# Nanobody mutations against a bacterial DUF4288 domain-containing protein

The target was a bacterial DUF4288 domain-containing protein.

Target sequence: MTRYRLSRLLKTSASEVYLIWEGERRIGQVDIHYADSIIHAHMLLEVDLSDEEIMSLCAQIDEDIVTSYLPCFEREEFVITIFRGEEMDSFTYPPPQEDAEEE

Starting nanobody, numbered sequentially along the chain: QVQLVESGGGSVQAGGSLRLSCAASGYILILVRAGWFRQAPGKEREGVAALSGVNGRTYYADSVKGRFTVSLDNAKNTVYLQMNSLKPEDTALYYCAARFIPPLREGVYKIASYWGQGTQVTVSA

Predicted complex (target, then binder):
Amino acid sequence: MTRYRLSRLLKTSASEVYLIWEGERRIGQVDIHYADSIIHAHMLLEVDLSDEEIMSLCAQIDEDIVTSYLPCFEREEFVITIFRGEEMDSFTYPPPQEDAEEE
Amino acid sequence: QVQLVESGGGSVQAGGSLRLSCAASGYILILVRAGWFRQAPGKEREGVAALSGVNGRTYYADSVKGRFTVSLDNAKNTVYLQMNSLKPEDTALYYCAARFIPPLREGVYKIASYWGQGTQVTVSA
Repeated sequence: MTRYRLSRLLKTSASEVYLIWEGERRIGQVDIHYADSIIHAHMLLEVDLSDEEIMSLCAQIDEDIVTSYLPCFEREEFVITIFRGEEMDSFTYPPPQEDAEEE
Repeated sequence: QVQLVESGGGSVQAGGSLRLSCAASGYILILVRAGWFRQAPGKEREGVAALSGVNGRTYYADSVKGRFTVSLDNAKNTVYLQMNSLKPEDTALYYCAARFIPPLREGVYKIASYWGQGTQVTVSA
């Protein structure tokens, strides 16, 4: 049983984005890029996690998302750069129609 | 600085059993995946069994399914391969392999794969 739930927000031919949940709380996201010689990810944590918790989450991302099938141990290098922060705002273009605006 | 050391190889007659061990040493390890591979003379290296340290799932090659069992002792950082009902065609040099996560360094997390040097298993008719 894994501690964190990972839900895919989007997938392209060379990238994926997942939201990270602990129970019903969103705790971050991870953006994964599959390059020729490296798999590189940026993880944004919206909560404080200990080093042990971060390492565990990274291992789960590895096994659940990026690890190829056994017997593949000859995968590209996987690197995650970890950031702490939160979403401040968002922008949509073209703007949504007024029927959703609140006053 | 992570080292994998296999042990438990040797000679046995067909129908016998052996238990291979793969002990990991090094500073702070999180096991992501471990596996056993083998190579007989003149043949390509093949995967035998594997185990995920994250979800506990196990995987086996068809040729060993039902005869071999892979397991993990987290407290000892040791992966085992129990080999029963051994056949002469199981004769090979057996390697363990693992992915471990080193301690975080400056907010960067980097996964690497490691291989042992191998232990010989010989099964006589």

All structures and effects were computational predictions, and none was confirmed by experiment.

## R33W, A34F and A98L

The first candidate combined R33W, A34F and A98L. Binder Arg33, in CDR1, formed a salt bridge with target Glu63 and lay against Thr67 and Phe73, while both alanines only grazed Phe73. Predicted affinity was much lower. No reliable complex emerged. Loss of the salt bridge or crowding by the larger side chains may have been responsible.

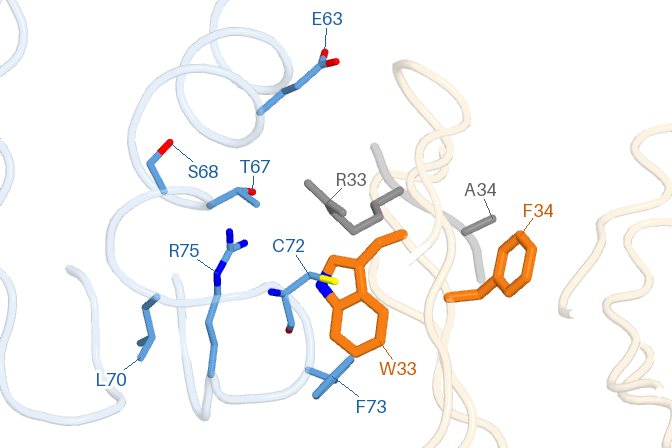
R33W and A34F are shown with old side chains in gray, new ones in orange and target residues, including Glu63, Thr67 and Phe73, in blue. Each close-up shows one of several predicted models, with close polar atoms joined by dashes; some don't hold up in repeat predictions, and the text doesn't count them.

## S52N

S52N replaced a CDR2 serine that hydrogen-bonded to target Glu63. The mutation was predicted to be deleterious. The binding mode became uncertain, perhaps because the longer amide could not reproduce that bond in the starting design.

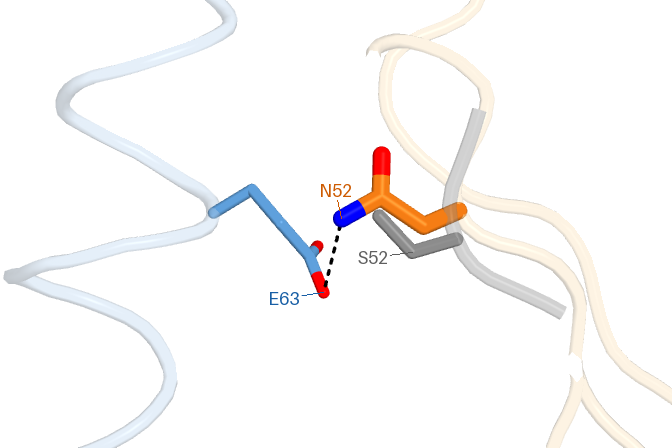
S52N is shown beside target Glu63.

## R33G and S113G

R33G removed the side chain paired with target Glu63, and S113G removed a CDR3 side chain that brushed target Phe73. Together they were expected to hurt. The binder could not be placed reliably, which was consistent with a need for the arginine, although added flexibility could also have contributed.

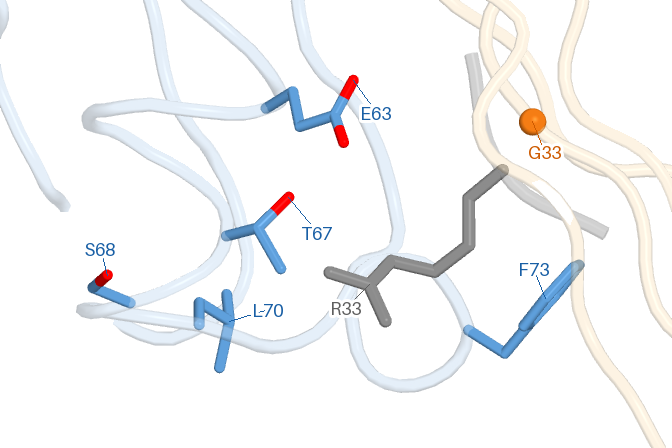
R33G is shown with target Glu63, Thr67 and Phe73.

## G107I, V108F and I111F

G107I, V108F and I111F added bulk to CDR3. Binder Gly107 and Ile111 made backbone hydrogen bonds with target Ile82 and Phe78, respectively. Ile111 also touched target Asp62, and binder Val108 skimmed the target's strand. The candidate was predicted to be strongly deleterious and gave no dependable pose. The larger side chains may have disrupted the backbone pairing.

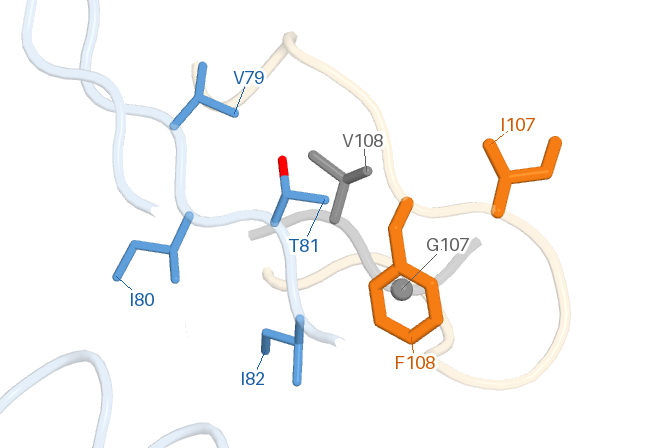
V108F and G107I are shown along target Val79 to Ile82.

## I30R, S52N and P102Q

This candidate carried I30R, S52N and P102Q. Binder Ile30 in CDR1 rested on target Met55, which binder Pro102 in CDR3 scarcely reached, and binder Ser52 bonded to target Glu63. Predicted affinity was much higher, and the candidate became the current lead.

Binder Arg30 kept the Met55 contact while adding a salt bridge to target Glu52 and a hydrogen bond to target Ser56. Binder Asn52 and Gln102 made little or no contact, but binder Arg99 gained contacts with target Asp62 and Glu76. Arginine's long stem and positive tip plausibly suited this acidic helix. S52N had been unfavorable alone, yet the contributions of I30R and P102Q were not isolated.

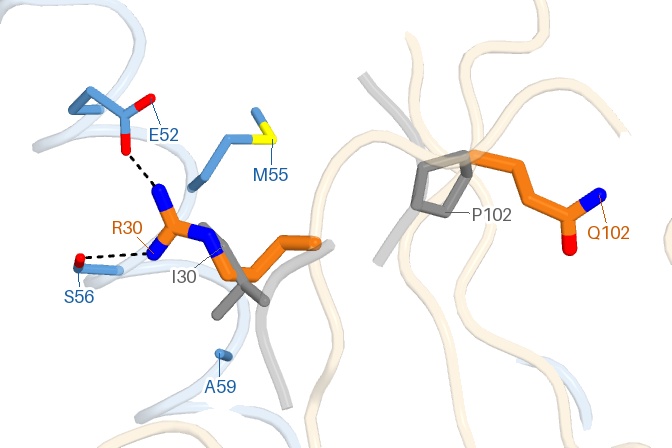
I30R and P102Q are shown near target Glu52, Met55 and Ser56.

## R99N and Y109G

R99N and Y109G shortened CDR3 side chains. Binder Arg99 formed a salt bridge with target Asp62 and bonded to the Glu76 backbone. Binder Tyr109 lay on target Met55 and Ile82 and paired with the Ile80 backbone. The mutations were expected to hurt badly. No credible complex was obtained, possibly because charge pairing and aromatic packing were removed together.

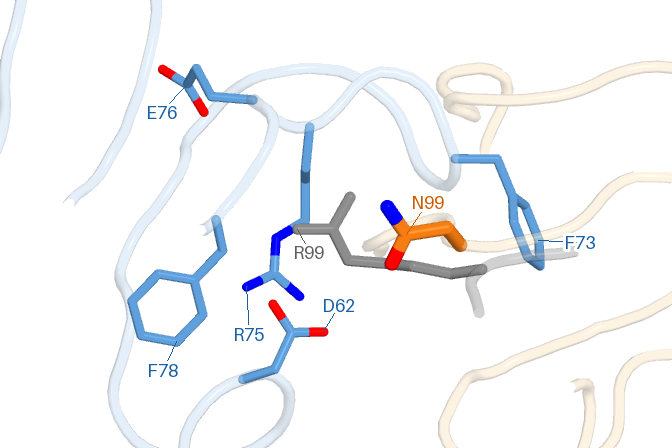
R99N, overlaid on the earlier design's pose, is shown with target Asp62, Arg75 and Glu76.

## G107S, V108Y and I111L

G107S, V108Y and I111L altered the segment paired with the target's strand. Binder Val108 now touched target Thr81, and binder Ile111 met target Cys58, Asp62 and Phe78. Predicted affinity fell far below that of the current lead, and the pose was unresolved. This segment may have required a close steric fit, though no single mutation could be blamed.

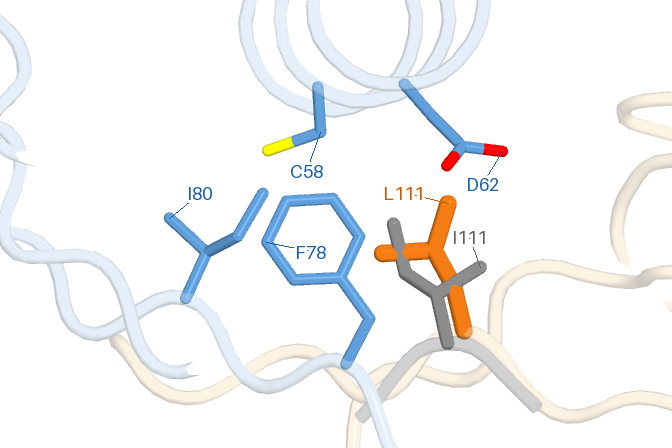
I111L is shown among target Cys58, Asp62, Phe78 and Ile80.

## V32H and T58I

V32H changed a CDR1 valine lying against target Ala59 and Asp62, while T58I changed a CDR2 threonine with no stable target contact. The pair was predicted to be beneficial and was carried forward. Binder His32 retained the packing, reached target Glu63 and hydrogen-bonded to Asp62, whereas binder Ile58 stayed off the interface. A polar partner for the acidic helix was the likelier explanation, but neither mutation was tried alone.

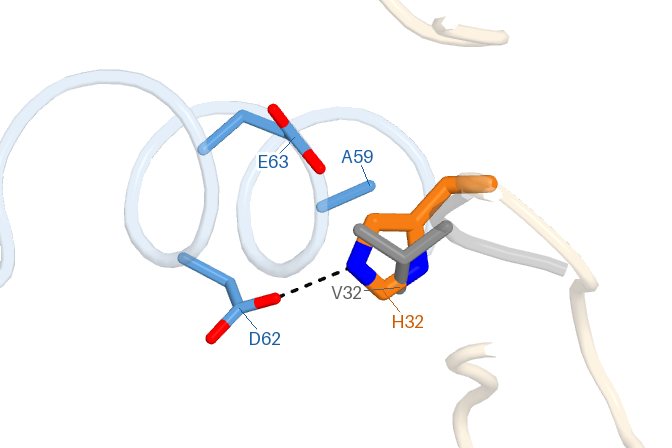
V32H is shown with target Ala59, Asp62 and Glu63.

## V54I

V54I enlarged a CDR2 valine that sat against target Ala59, Gln60 and Glu63. Predicted affinity was lower. The isoleucine kept only the Ala59 contact, suggesting that the extra carbon fitted poorly against the helix.

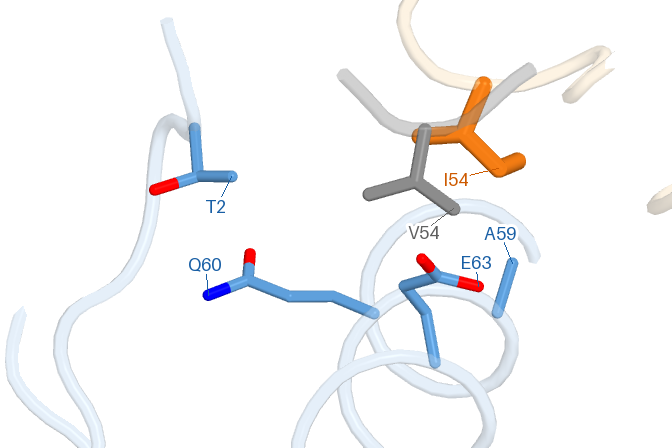
V54I is shown beside target Ala59, Gln60 and Glu63.

## S113D

S113D replaced a serine that touched target Phe73 and hydrogen-bonded to its backbone. It was expected to help and joined the current lead. Binder Asp113 stayed against Phe73 and bonded to the backbone of target Arg75. Binder Arg33 gained a bond to the target Cys72 backbone, and CDR2 gained packing with target Leu70 and Pro71, although binder Arg99 lost its bond to target Glu76. The carboxylate may have seated this target loop more favorably.

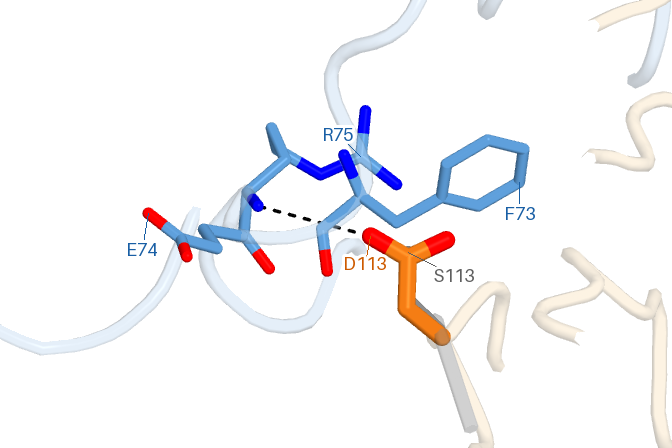
S113D is shown with target Phe73, Glu74 and Arg75.

## R99S

R99S removed the arginine that paired with target Asp62 while lying against the like-charged target Arg75. The mutation was predicted to be strongly deleterious. Binder Ser99 touched target Cys72 and Phe73 instead, and nearby CDR1 contacts were lost. The salt bridge and the arginine's reach apparently outweighed any repulsion.

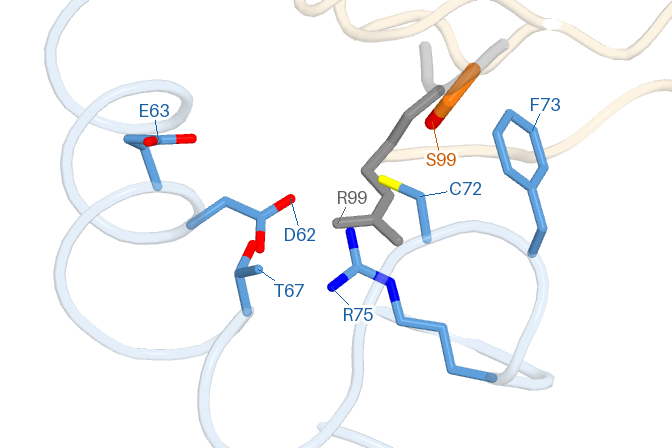
R99S is shown with target Asp62, Cys72, Phe73 and Arg75.

## R30E and R99N

R30E reversed the charge of a residue that by now contacted only target Met55 and Ser56, and R99N replaced the partner of target Asp62. Predicted affinity was far lower. Binder Glu30 hardly reached Met55, binder Asn99 met target Cys72 and Phe73, and binder Arg33 lost its salt bridge. Losing Arg99 could have sufficed, though a negative charge near the acidic helix may have added to the cost.

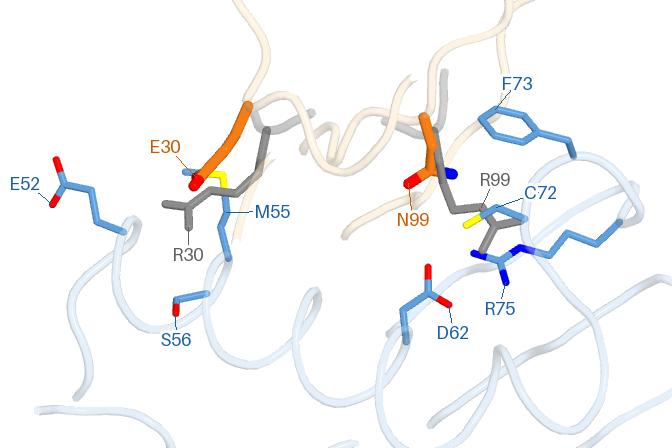
R99N and R30E are shown with target Glu52, Met55, Asp62 and Phe73.

## P103L

P103L changed a CDR3 proline with no persistent target contact. It was predicted to be neutral and was not retained. The leucine likewise made no lasting contact, which probably explained the tolerance.

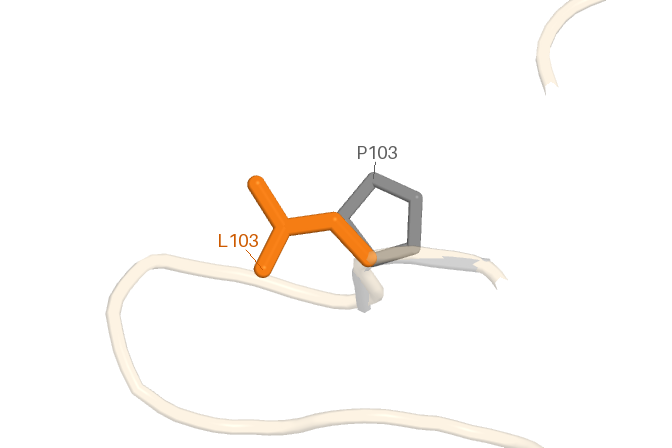
P103L is shown with no target residue close enough to draw.

## Y59K

Y59K replaced a CDR2 tyrosine resting on target Leu70 and Pro71. The mutation was expected to hurt substantially. Binder Lys59 did not engage the target steadily, and binder His32 and Arg33 also lost contacts. The aromatic ring probably gave this nonpolar patch a broad surface that lysine could not supply.

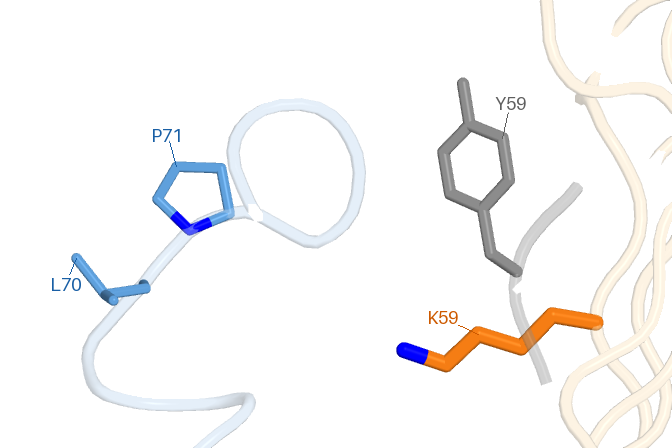
Y59K is shown beside target Leu70 and Pro71.

## L51G, Y59E and R99G

This candidate combined L51G, Y59E and R99G. Binder Leu51 grazed target Leu70, binder Tyr59 covered target Leu70 and Pro71, and binder Arg99 paired with target Asp62. Predicted affinity was much lower. Binder Gly51 and Glu59 had no stable contacts, and Gly99 only brushed target Cys72 and Phe73. The result fitted the earlier costs of replacing the tyrosine or arginine alone.

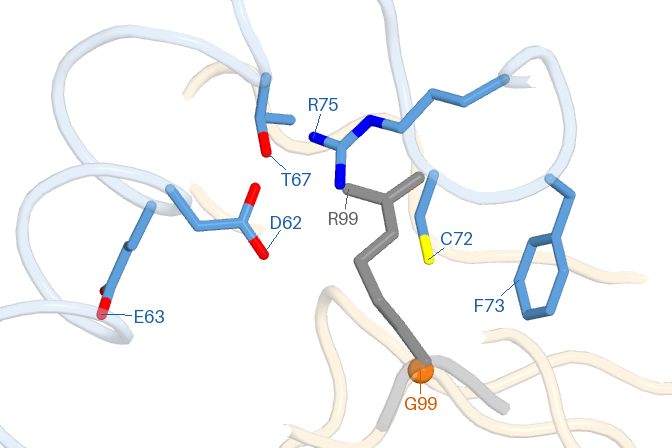
R99G is shown with target Asp62, Cys72, Phe73 and Arg75.

## L29K, Y59D and I101L

L29K, Y59D and I101L changed, respectively, a CDR1 leucine on target Met55, the tyrosine on target Leu70 and Pro71, and a CDR3 isoleucine on target Met55, Cys58 and Ala59. The set was predicted to be highly deleterious. Binder Lys29 and Leu101 touched only target Met55, and binder Asp59 disengaged. Loss of the ring was again a likely cause, perhaps compounded by reduced helix packing.

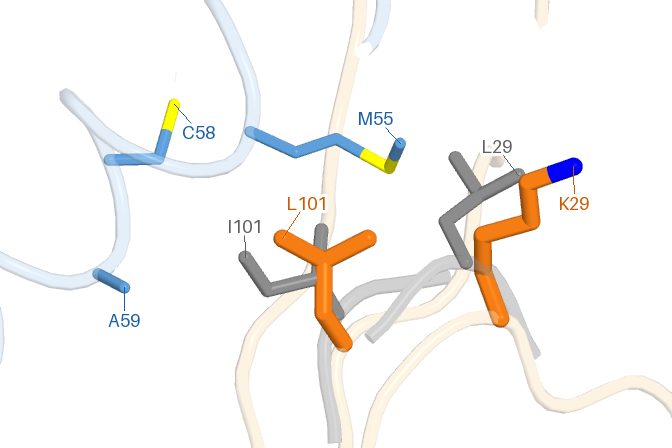
I101L and L29K are shown with target Met55, Cys58 and Ala59.

## R33F, G35D and I101F

R33F, G35D and I101F were introduced together. Binder Arg33 engaged target Glu63, Leu70, Cys72 and Phe73, binder Gly35 lay at the edge of that phenylalanine, and binder Ile101 sat on the helix. The candidate was expected to hurt greatly. Binder Phe33 only grazed Glu63 and binder Asp35 made no stable contact, while binder Phe101 preserved the helix contacts. This pointed tentatively to the CDR1 mutations, which removed a salt bridge and put a charge near an aromatic patch.

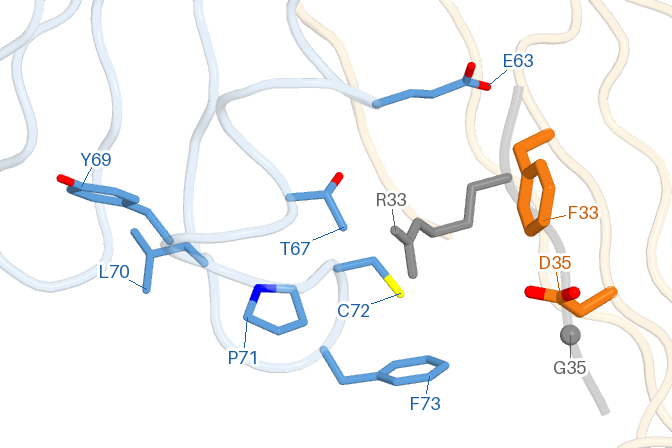
R33F and G35D are shown with target Glu63, Leu70, Cys72 and Phe73.

## Final design

The best design carried I30R, V32H, S52N, T58I, P102Q and S113D. Its interface was modelled with confidence, and its predicted affinity was much higher than that of the starting nanobody.

Final sequence: QVQLVESGGGSVQAGGSLRLSCAASGYILRLHRAGWFRQAPGKEREGVAALNGVNGRIYYADSVKGRFTVSLDNAKNTVYLQMNSLKPEDTALYYCAARFIQPLREGVYKIADYWGQGTQVTVSA

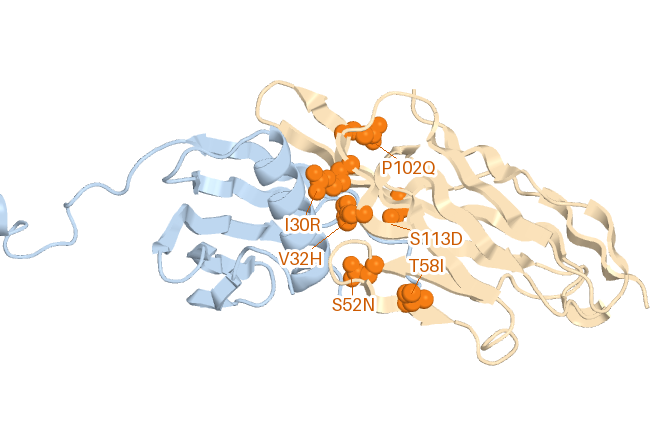
The final complex is shown with the target in pale blue, the binder in pale orange and side chains that differ from the start as orange spheres.

## What the predictions favored

Along the target's acidic helix, the predictions favored positive charges and hydrogen-bond donors. Binder Arg99, paired with target Asp62, had the most direct support. Every candidate lacking binder Arg33, the partner of target Glu63, also fared worse, although each carried other mutations. Binder Arg30 and His32 arrived in beneficial combinations. Binder Asn52 ultimately bonded to Glu63 despite being unfavorable alone at the start. Compact nonpolar residues, binder Val54 and Ile101, completed the packing around target Ala59.

At the target loop from Leu70 to Arg75, the predictions favored binder Tyr59 for nonpolar packing and binder Asp113 for hydrogen bonding, with framework Phe37 and Trp115 against target Phe73. Along the target's strand, they favored keeping binder Gly107 to Ile111 intact for backbone pairing.

The changes to avoid, on these predictions, were removing binder Arg33 or Arg99, placing a charged residue at binder position 59, enlarging binder Val54, and making several simultaneous mutations that added bulk to the strand-pairing part of CDR3.